# Editing a minibinder against a C39 family peptidase

The target is a C39 family peptidase from Paeniclostridium sordellii.

Target sequence: IETLDFVCDYPDHLQKNKKSISIKDYYKSGEIPLFLQWDEKWGYDKYGDDYIAVAGCAPTSLSMVDVGLTGNTDINPLVVSNYAYDNGFYVEGVGSSWSLISTGARHFGLDSQELSLSKYSILSTLEAGNPIIVTVGPGTFTSTGHFLVLTGLTSDGKIKINDPNSKYNSSKSWDVDVFLKETRNLWKISKL

Starting binder: GTEETQSYVNQIEAVVDPDNPEERKRLERFKEVVKEQAEKNEKFVKFLRRMFSYIFAYEILRR

In silico complex, binder last:
């Protein structure tokens, strides 16, 4: 339901000249901005043989963490998607290789450190103020595979997220057990 | 074609909360756009097909 207006706007998009992207208004010091794959500024653009709106969860996740940690508002999801494709991180029919996060983050001035999948690792990393990019399998967030960002903890110890596919999911707080069950891999991201 | 795009409309209608005015408004807009574009805009139909293979499958399963 969240994406219906984006879908409905596609015919008008076909008639418009492409504009430069500005996300300067979304940067706020100390916060990781929420970027959506289906944002009309980039969601209709290609990522490999697909659209950013469809396959762009990892580039969008990396983009919002980069902007949040470095303040570099030039690093939007289209920029990261183009980088990922041009450097061999795109996997046809799948989306993004995990190496986009583990290796490609350095291109954007970020350190990426794989974490153990445990309650302690997740909670202690978030408590210290470091975001986590996770890739999850079929379950709460996806039927196939997805990337999203754990951004922090609520006062009652639940997990705040930026899900690049859902404003609704991003407005909720989540039990760590969801991620213990569903995560395939996870990375602590920090500024180099 | 119209059979394929009507299938997408039916799938969205099945997951819309009938008591949520904003969801009903989005559904009605989607119906209008499909009616206007489906026979004349092949790019729109291809785009819809791609969106339904990923995003709407997730929303259907989430409900």
């Amino acid at each position: 339901i969240e994406t219906l207006d984006f879908v409905c706007d596609y015919p008008d998009h076909l008639q418009k000249n492409k504009k430069s992207i500005s996300i300067k208004d979304y940067y706020k010091s100390g916060e990781i901005p929420l970027f959506l794959q289906w944002d009309e500024k980039w969601g209709y653009d290609k990522y490999g043989d697909d659209y950013i709106a469809v396959a762009g969860c990892a580039p969008t996740s990396l983009s919002m963490v980069d902007v949040g940690l470095t303040g570099n508002t030039d690093i939007n999801p289209l920029v990261v998607s183009n980088y990922a494709y041009d450097n061999g991180f795109y996997v046809e029919g799948v989306g993004s290789s995990w190496s986009l996060i583990s290796t490609g983050a350095r291109h954007f001035g970020l350190d990426s450190q794989e974490l153990s999948l445990s309650k302690y690792s997740i909670l202690s990393t978030l408590e210290a103020g470091n975001p986590i990019i996770v890739t999850v399998g079929p379950g709460t967030f996806t039927s196939t595979g997805h990337f999203l960002v754990l951004t922090g903890l609520t006062s009652d110890g639940k997990i705040k997220i930026n899900d690049p596919n859902s404003k609704y999911n991003s407005s909720k707080s989540w039990d760590v057990d969801v991620f213990l069950k569903e995560t395939r891999n996870l990375w602590k991201i920090s500024k180099l | 074609g119209t059979e394929e795009t009507q299938s997408y409309v039916n799938q969205i209608e099945a997951v819309v909360d009938p008591d949520n005015p904003e969801e009903r408004k989005r559904l009605e807009r989607f119906k209008e756009v499909v009616k206007e574009q489906a026979e004349k805009n092949e790019k729109f139909v291809k785009f819809l097909r791609r969106m339904f293979s990923y995003i709407f499958a997730y929303e259907i399963l989430r409900r």

The structures and binding outcomes here all come from computation rather than measurement.

## Along the target's N-terminal helices

The first trial is Phe47Lys, and the computed result is much weaker binding. In the starting design, our template, Phe47 on binder helix 3 sits against target Phe6, Val7, Tyr10, Tyr44 and Tyr51. Lysine loses Val7 and Tyr51. A flexible, charged chain is probably a poor substitute for a flat ring in this largely aromatic pocket.

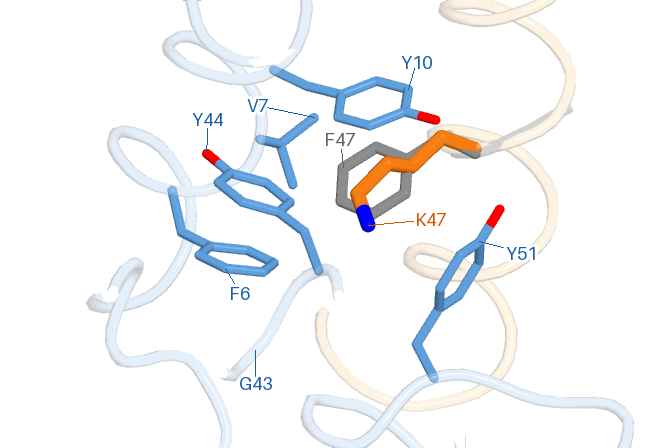
Phe47Lys, with the old side chain in gray, the new one in orange, and target Phe6, Val7, Tyr10, Gly43, Tyr44 and Tyr51 in blue. Dashes in these pictures mark polar contacts in a single prediction; the text counts only contacts that most of the models share.

Phe30Ser is predicted to lower affinity sharply. Phe30, on binder helix 2, covers target Leu4 and Cys8, which serine only grazes. New contacts from binder Tyr54 and Tyr58 to target Asn165 do not compensate, suggesting that this nonpolar patch needs a sizeable hydrophobic partner.

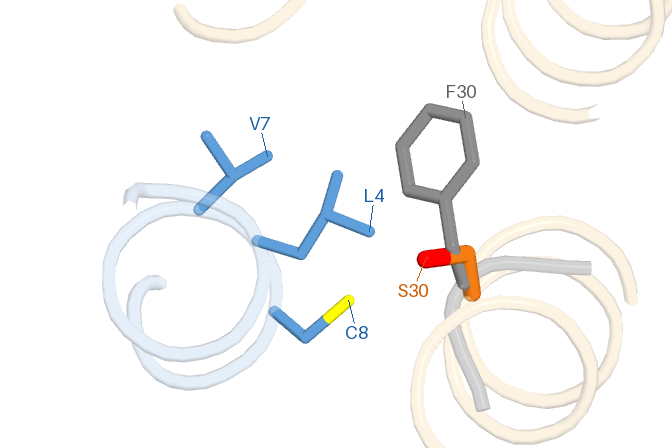
Phe30Ser beside target Leu4, Val7 and Cys8.

For Arg29Pro/Phe30Tyr/Arg50Glu, the predicted verdict is a large loss. Proline removes binder Arg29's salt bridges to target Asp5 and Asp9, and may distort helix 2. On helix 3, glutamate replaces the positive charge that paired with target Asp50. Binder Tyr30 keeps the old ring's contacts and adds a hydrogen bond to target Asp5, but the binder shifts. Lost charge pairing is a plausible cause, though no single edit can be blamed.

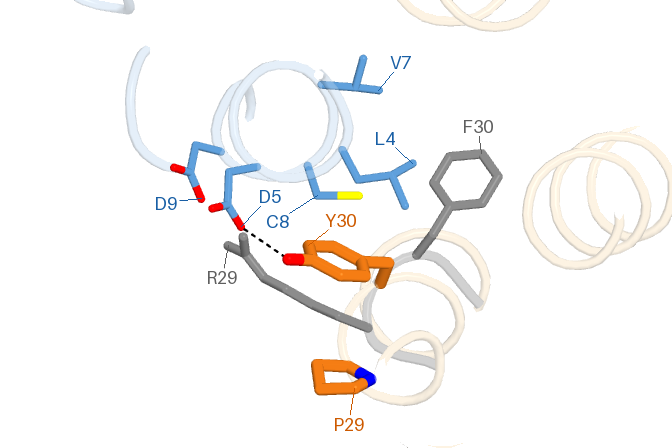
Phe30Tyr and Arg29Pro with target Leu4, Asp5, Val7, Cys8 and Asp9.

## Around target Pro11 and Asp50

Were the binder to take on Gln37Leu/Arg50Ser/Tyr58Phe, the expected result would be a large loss of binding. Leucine on helix 2 touches target Pro11 just as glutamine does. Serine keeps target Tyr51 but gives up Val54 and the Asp50 salt bridge. The template's Tyr58, on helix 3, hydrogen-bonds to target Asn169 and the Thr140 backbone; phenylalanine lacks the hydroxyl and finds no lasting partner as the binder moves. Either set of lost contacts could contribute.

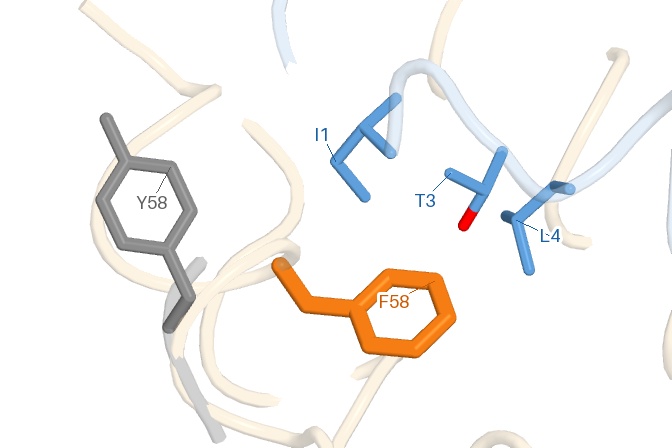
Tyr58Phe with target Ile1, Thr3 and Leu4, the old binder overlaid on the new pose.

With Glu23Tyr/Asn41Leu/Lys43Trp, the design is modelled to bind far more weakly than the template. Binder position 23 still touches target Ile1, while loop position 41 loses its faint contact with target Pro11 and Leu14. Tryptophan on helix 3 keeps lysine's contact with target Leu14 and adds Tyr10 and Pro11. These contacts do not explain the drop.

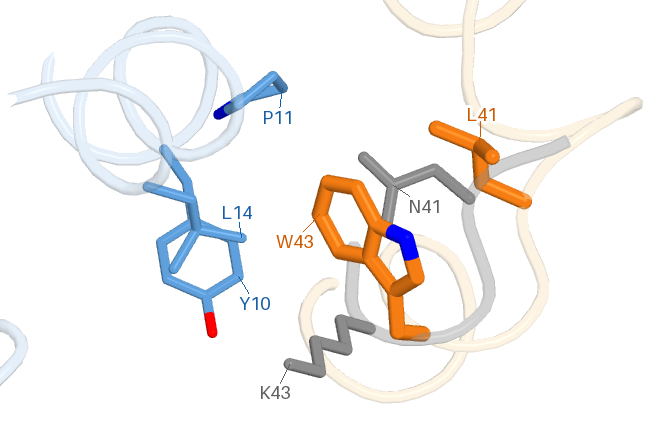
Lys43Trp and Asn41Leu near target Tyr10, Pro11 and Leu14.

The Val33Phe/Arg50Asn/Arg62Tyr variant's predicted affinity decreases. Phenylalanine on helix 2 reaches target Pro11 as well as Cys8, and tyrosine replaces a scarcely engaged arginine to lie against target Gly139, Thr142 and Ser143. However, the salt bridges from binder Arg50 to target Asp50 and from binder Arg26 to target Asp5 both disappear. The added packing may be worth less than those charge pairs.

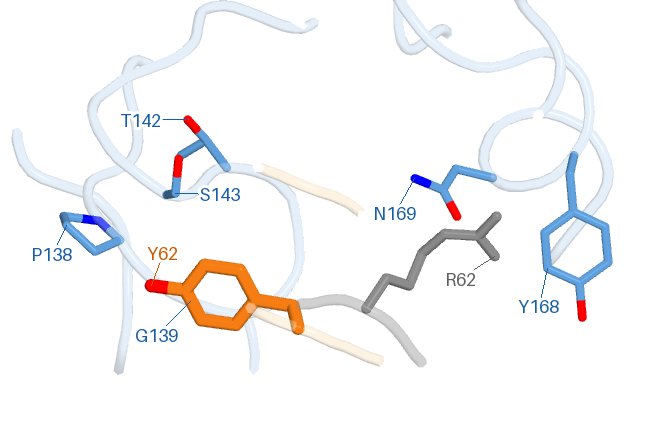
Arg62Tyr with target Pro138, Gly139, Thr142, Ser143, Tyr168 and Asn169.

## Binder helix 3 and the target's loops

Tyr58Met gives essentially unaltered computed binding, so the starting design remains the template. Methionine rests against target Asn165, giving up tyrosine's hydrogen bonds to target Thr140 and Asn169 and its packing with Phe141 and Thr142. Those interactions appear replaceable, at least by a hydrophobic chain that finds another surface.

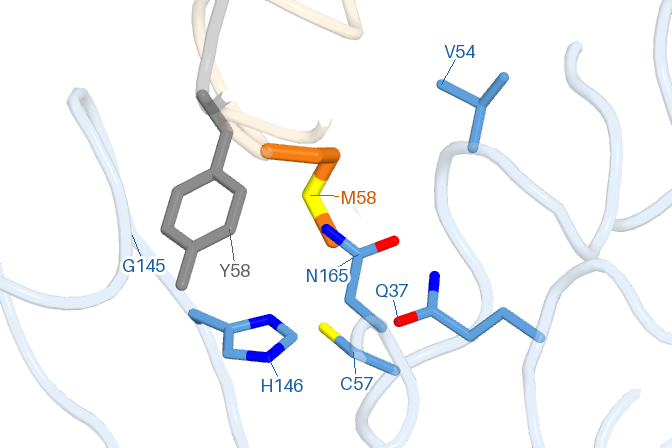
Tyr58Met with target residues including Val54, His146 and Asn165, the old binder overlaid on the new pose.

Glu59Gln is predicted to enhance affinity, and it becomes the new template. Glutamate hydrogen-bonds to the backbone of target Ile1 and Glu2, whereas glutamine lies against target Asn165 and hydrogen-bonds to it. The amide has similar reach, carries no charge and can donate as well as accept hydrogen bonds, which may suit a target surface with several acidic residues.

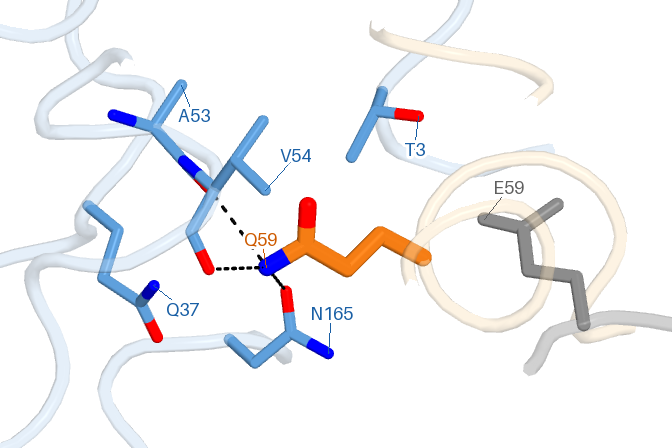
Glu59Gln with target Thr3, Gln37, Ala53, Val54 and Asn165, the old binder overlaid on the new pose.

For Leu48Tyr, the computed verdict is a large loss. Both side chains only brush target Val7, and binder Gln59 loses its packing against target Asn165. That hardly accounts for so big an effect. The larger, more polar ring might disturb the packing of the binder's own helices.

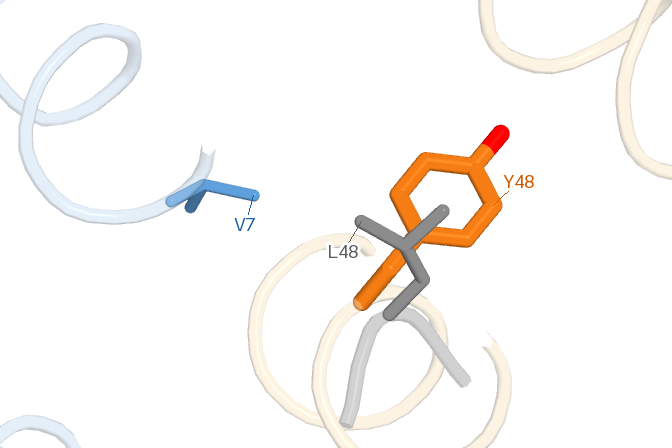
Leu48Tyr beside target Val7.

Adopting Ile60Gln would be expected to weaken binding. In the template, the backbone of Ile60 hydrogen-bonds to the backbone of target Ile1. Glutamine holds no consistent contact, the binder shifts, and its Tyr58 leaves target Phe141 and Thr142. Since the lost hydrogen bond belongs to the main chain, the side chain probably acts indirectly, by positioning the end of helix 3.

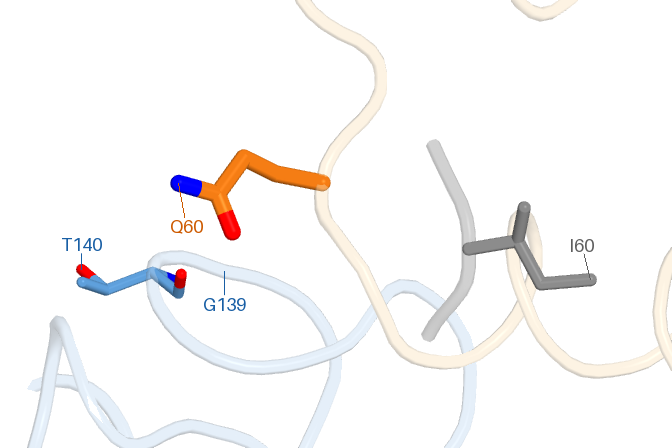
Ile60Gln with target Gly139 and Thr140, the old binder overlaid on the new pose.

## Target Asp5, Asp9 and the N-terminus

With Lys25Arg/Ile55Val/Phe56Leu, the design is predicted to bind more strongly than the template, and all three edits are carried forward alongside Glu59Gln. On binder helix 2, Lys25 has no regular partner, but arginine forms a salt bridge with target Asp5. On helix 3, position 55 trades glancing contact with target Ser143 and Thr144 for a light touch on Thr3, and position 56 lets go of target Val54. The salt bridge is an appealing explanation, but the smaller hydrophobic side chains may also help the helix settle.

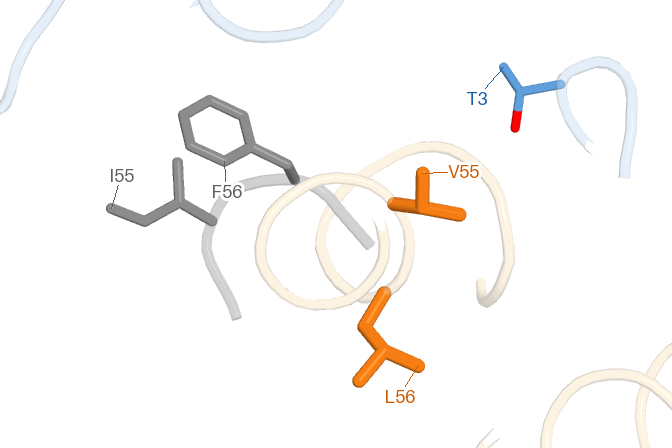
Ile55Val and Phe56Leu near target Thr3, the old binder overlaid on the new pose.

The Arg29Tyr variant's predicted affinity is about the same, and the template keeps arginine. Tyrosine preserves the packing on target Cys8 and replaces the salt bridges to Asp5 and Asp9 with a hydrogen bond to Asp9. Charge seems dispensable here, perhaps because binder Arg25 and Arg26 already engage target Asp5.

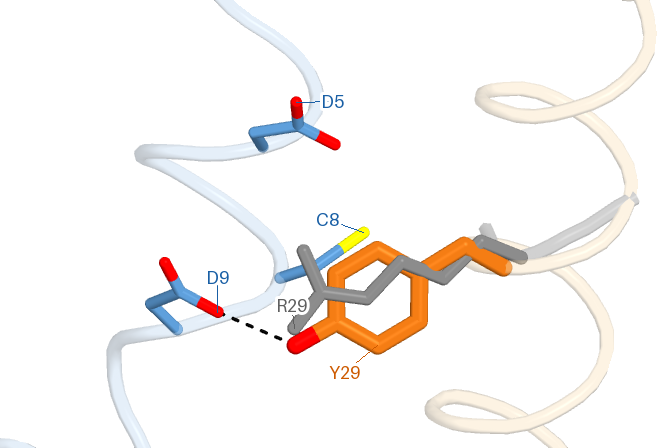
Arg29Tyr with target Asp5, Cys8 and Asp9.

## The rim of the interface

Tyr58Gln is computed to weaken binding. In the current template, Tyr58 lies against target Phe141 and Asn165 and hydrogen-bonds to Asp163. Glutamine merely skims the target loop from Thr142 to Gly145, and the binder changes position. Given that methionine is tolerated in the earlier template, hydrophobic packing may matter more here than hydrogen bonding.

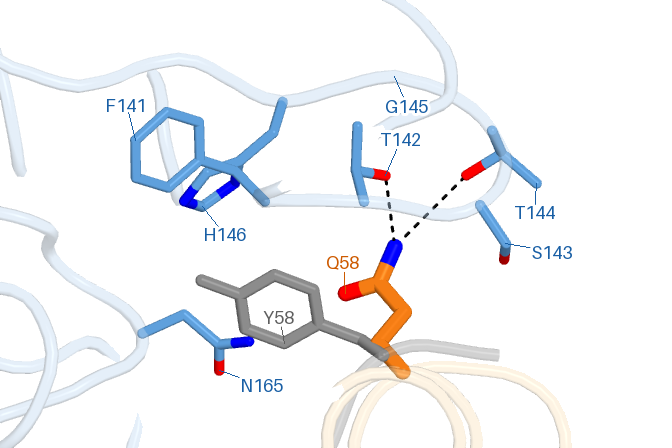
Tyr58Gln with target Phe141 through His146 and Asn165.

Arg50Val is predicted to lower affinity. Valine still touches target Tyr51, but loses Val54 and the Asp50 salt bridge, and the binder shifts. This single edit suggests that arginine's reach and charge matter, and that its removal contributes to the earlier losses involving glutamate, serine and asparagine here.

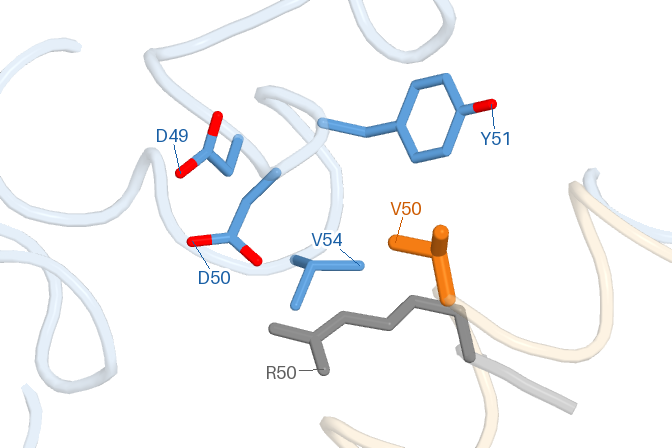
Arg50Val with target Asp49, Asp50, Tyr51 and Val54.

For Glu22Lys/Lys43Arg/Ala57Leu, the predicted verdict is a large loss. Lysine at binder position 22 removes a negative charge close to target Asp5 but gains no partner. Arginine keeps position 43 against target Leu14, leucine loses alanine's marginal contact with target Ser143, and binder Arg26 leaves target Ile1. These modest changes leave the size of the loss unexplained.

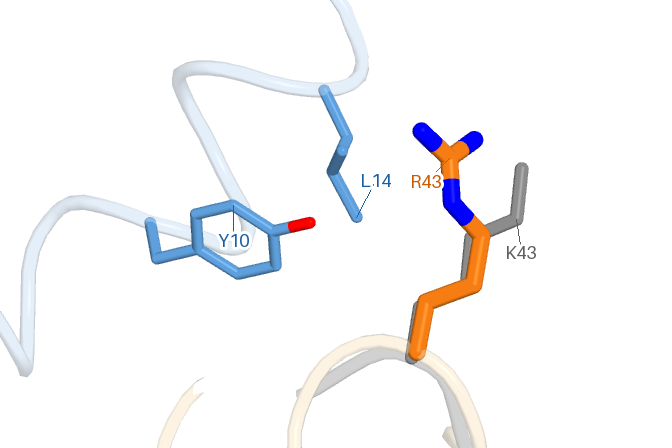
Lys43Arg beside target Tyr10 and Leu14.

With Leu61Lys, the design is modelled to bind more strongly than the template, and the edit is kept. Leucine, near the end of helix 3, has no stable contact, and lysine only grazes target Ser143. Nearby, binder Tyr58 gains packing and a backbone hydrogen bond at target Thr140, and binder Gln59 hydrogen-bonds to target Thr3. The benefit may be indirect, with a water-friendly side chain letting the helix end sit more favorably.

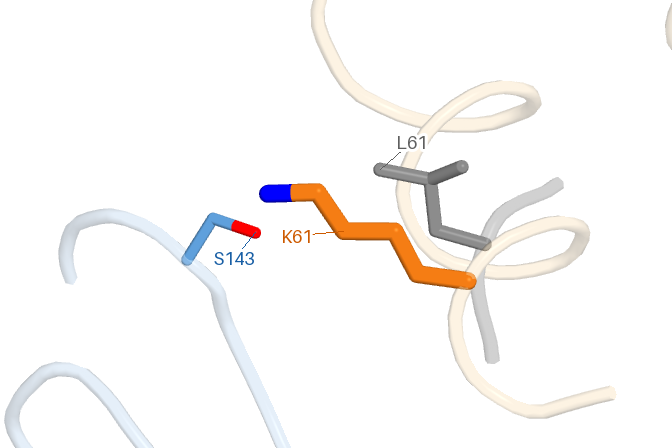
Leu61Lys near target Ser143.

## The interface as a whole

The best design carries Lys25Arg/Ile55Val/Phe56Leu/Glu59Gln/Leu61Lys and is predicted to bind far better than the start.

Final binder: GTEETQSYVNQIEAVVDPDNPEERRRLERFKEVVKEQAEKNEKFVKFLRRMFSYVLAYQIKRR

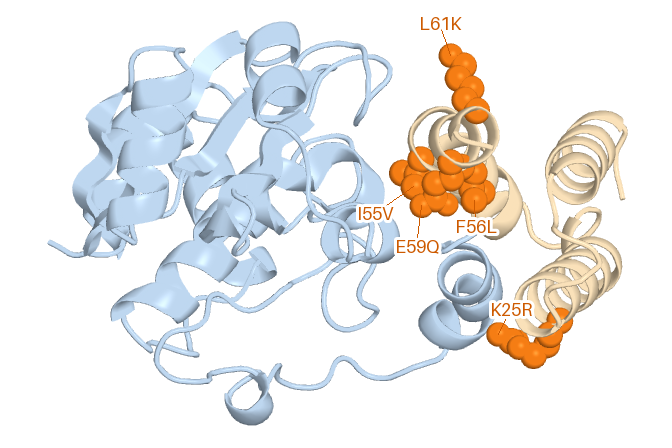
The final complex, with the target in pale blue, the binder in pale orange and the side chains changed from the start as orange spheres.

The predictions favor a hydrophobic center along the target's N-terminal helices. Binder Phe47 fills the pocket of target Phe6, Val7, Tyr10, Tyr44 and Tyr51, and binder Phe30 covers target Leu4 and Cys8, with the binder's Phe44 and Met51 packing alongside.

Around that center, they favor long, positive side chains facing the target's aspartates. Binder Arg50 pairs with target Asp50, and binder Arg25, Arg26 and Arg29 gather at target Asp5, although tyrosine serves about as well at 29. Toward the end of binder helix 3, they favor tyrosine or possibly methionine at 58, neutral glutamine at 59 and lysine at 61. Binder Val55 and Leu56 are supported only as a package with Arg25.

The predictions disfavor lysine at binder position 47, serine at 30, shorter or acidic replacements for Arg50, and glutamine at 58. They also argue for keeping binder Leu48 and Ile60, where more polar replacements cost predicted affinity even though the original side chains have little direct contact with the target.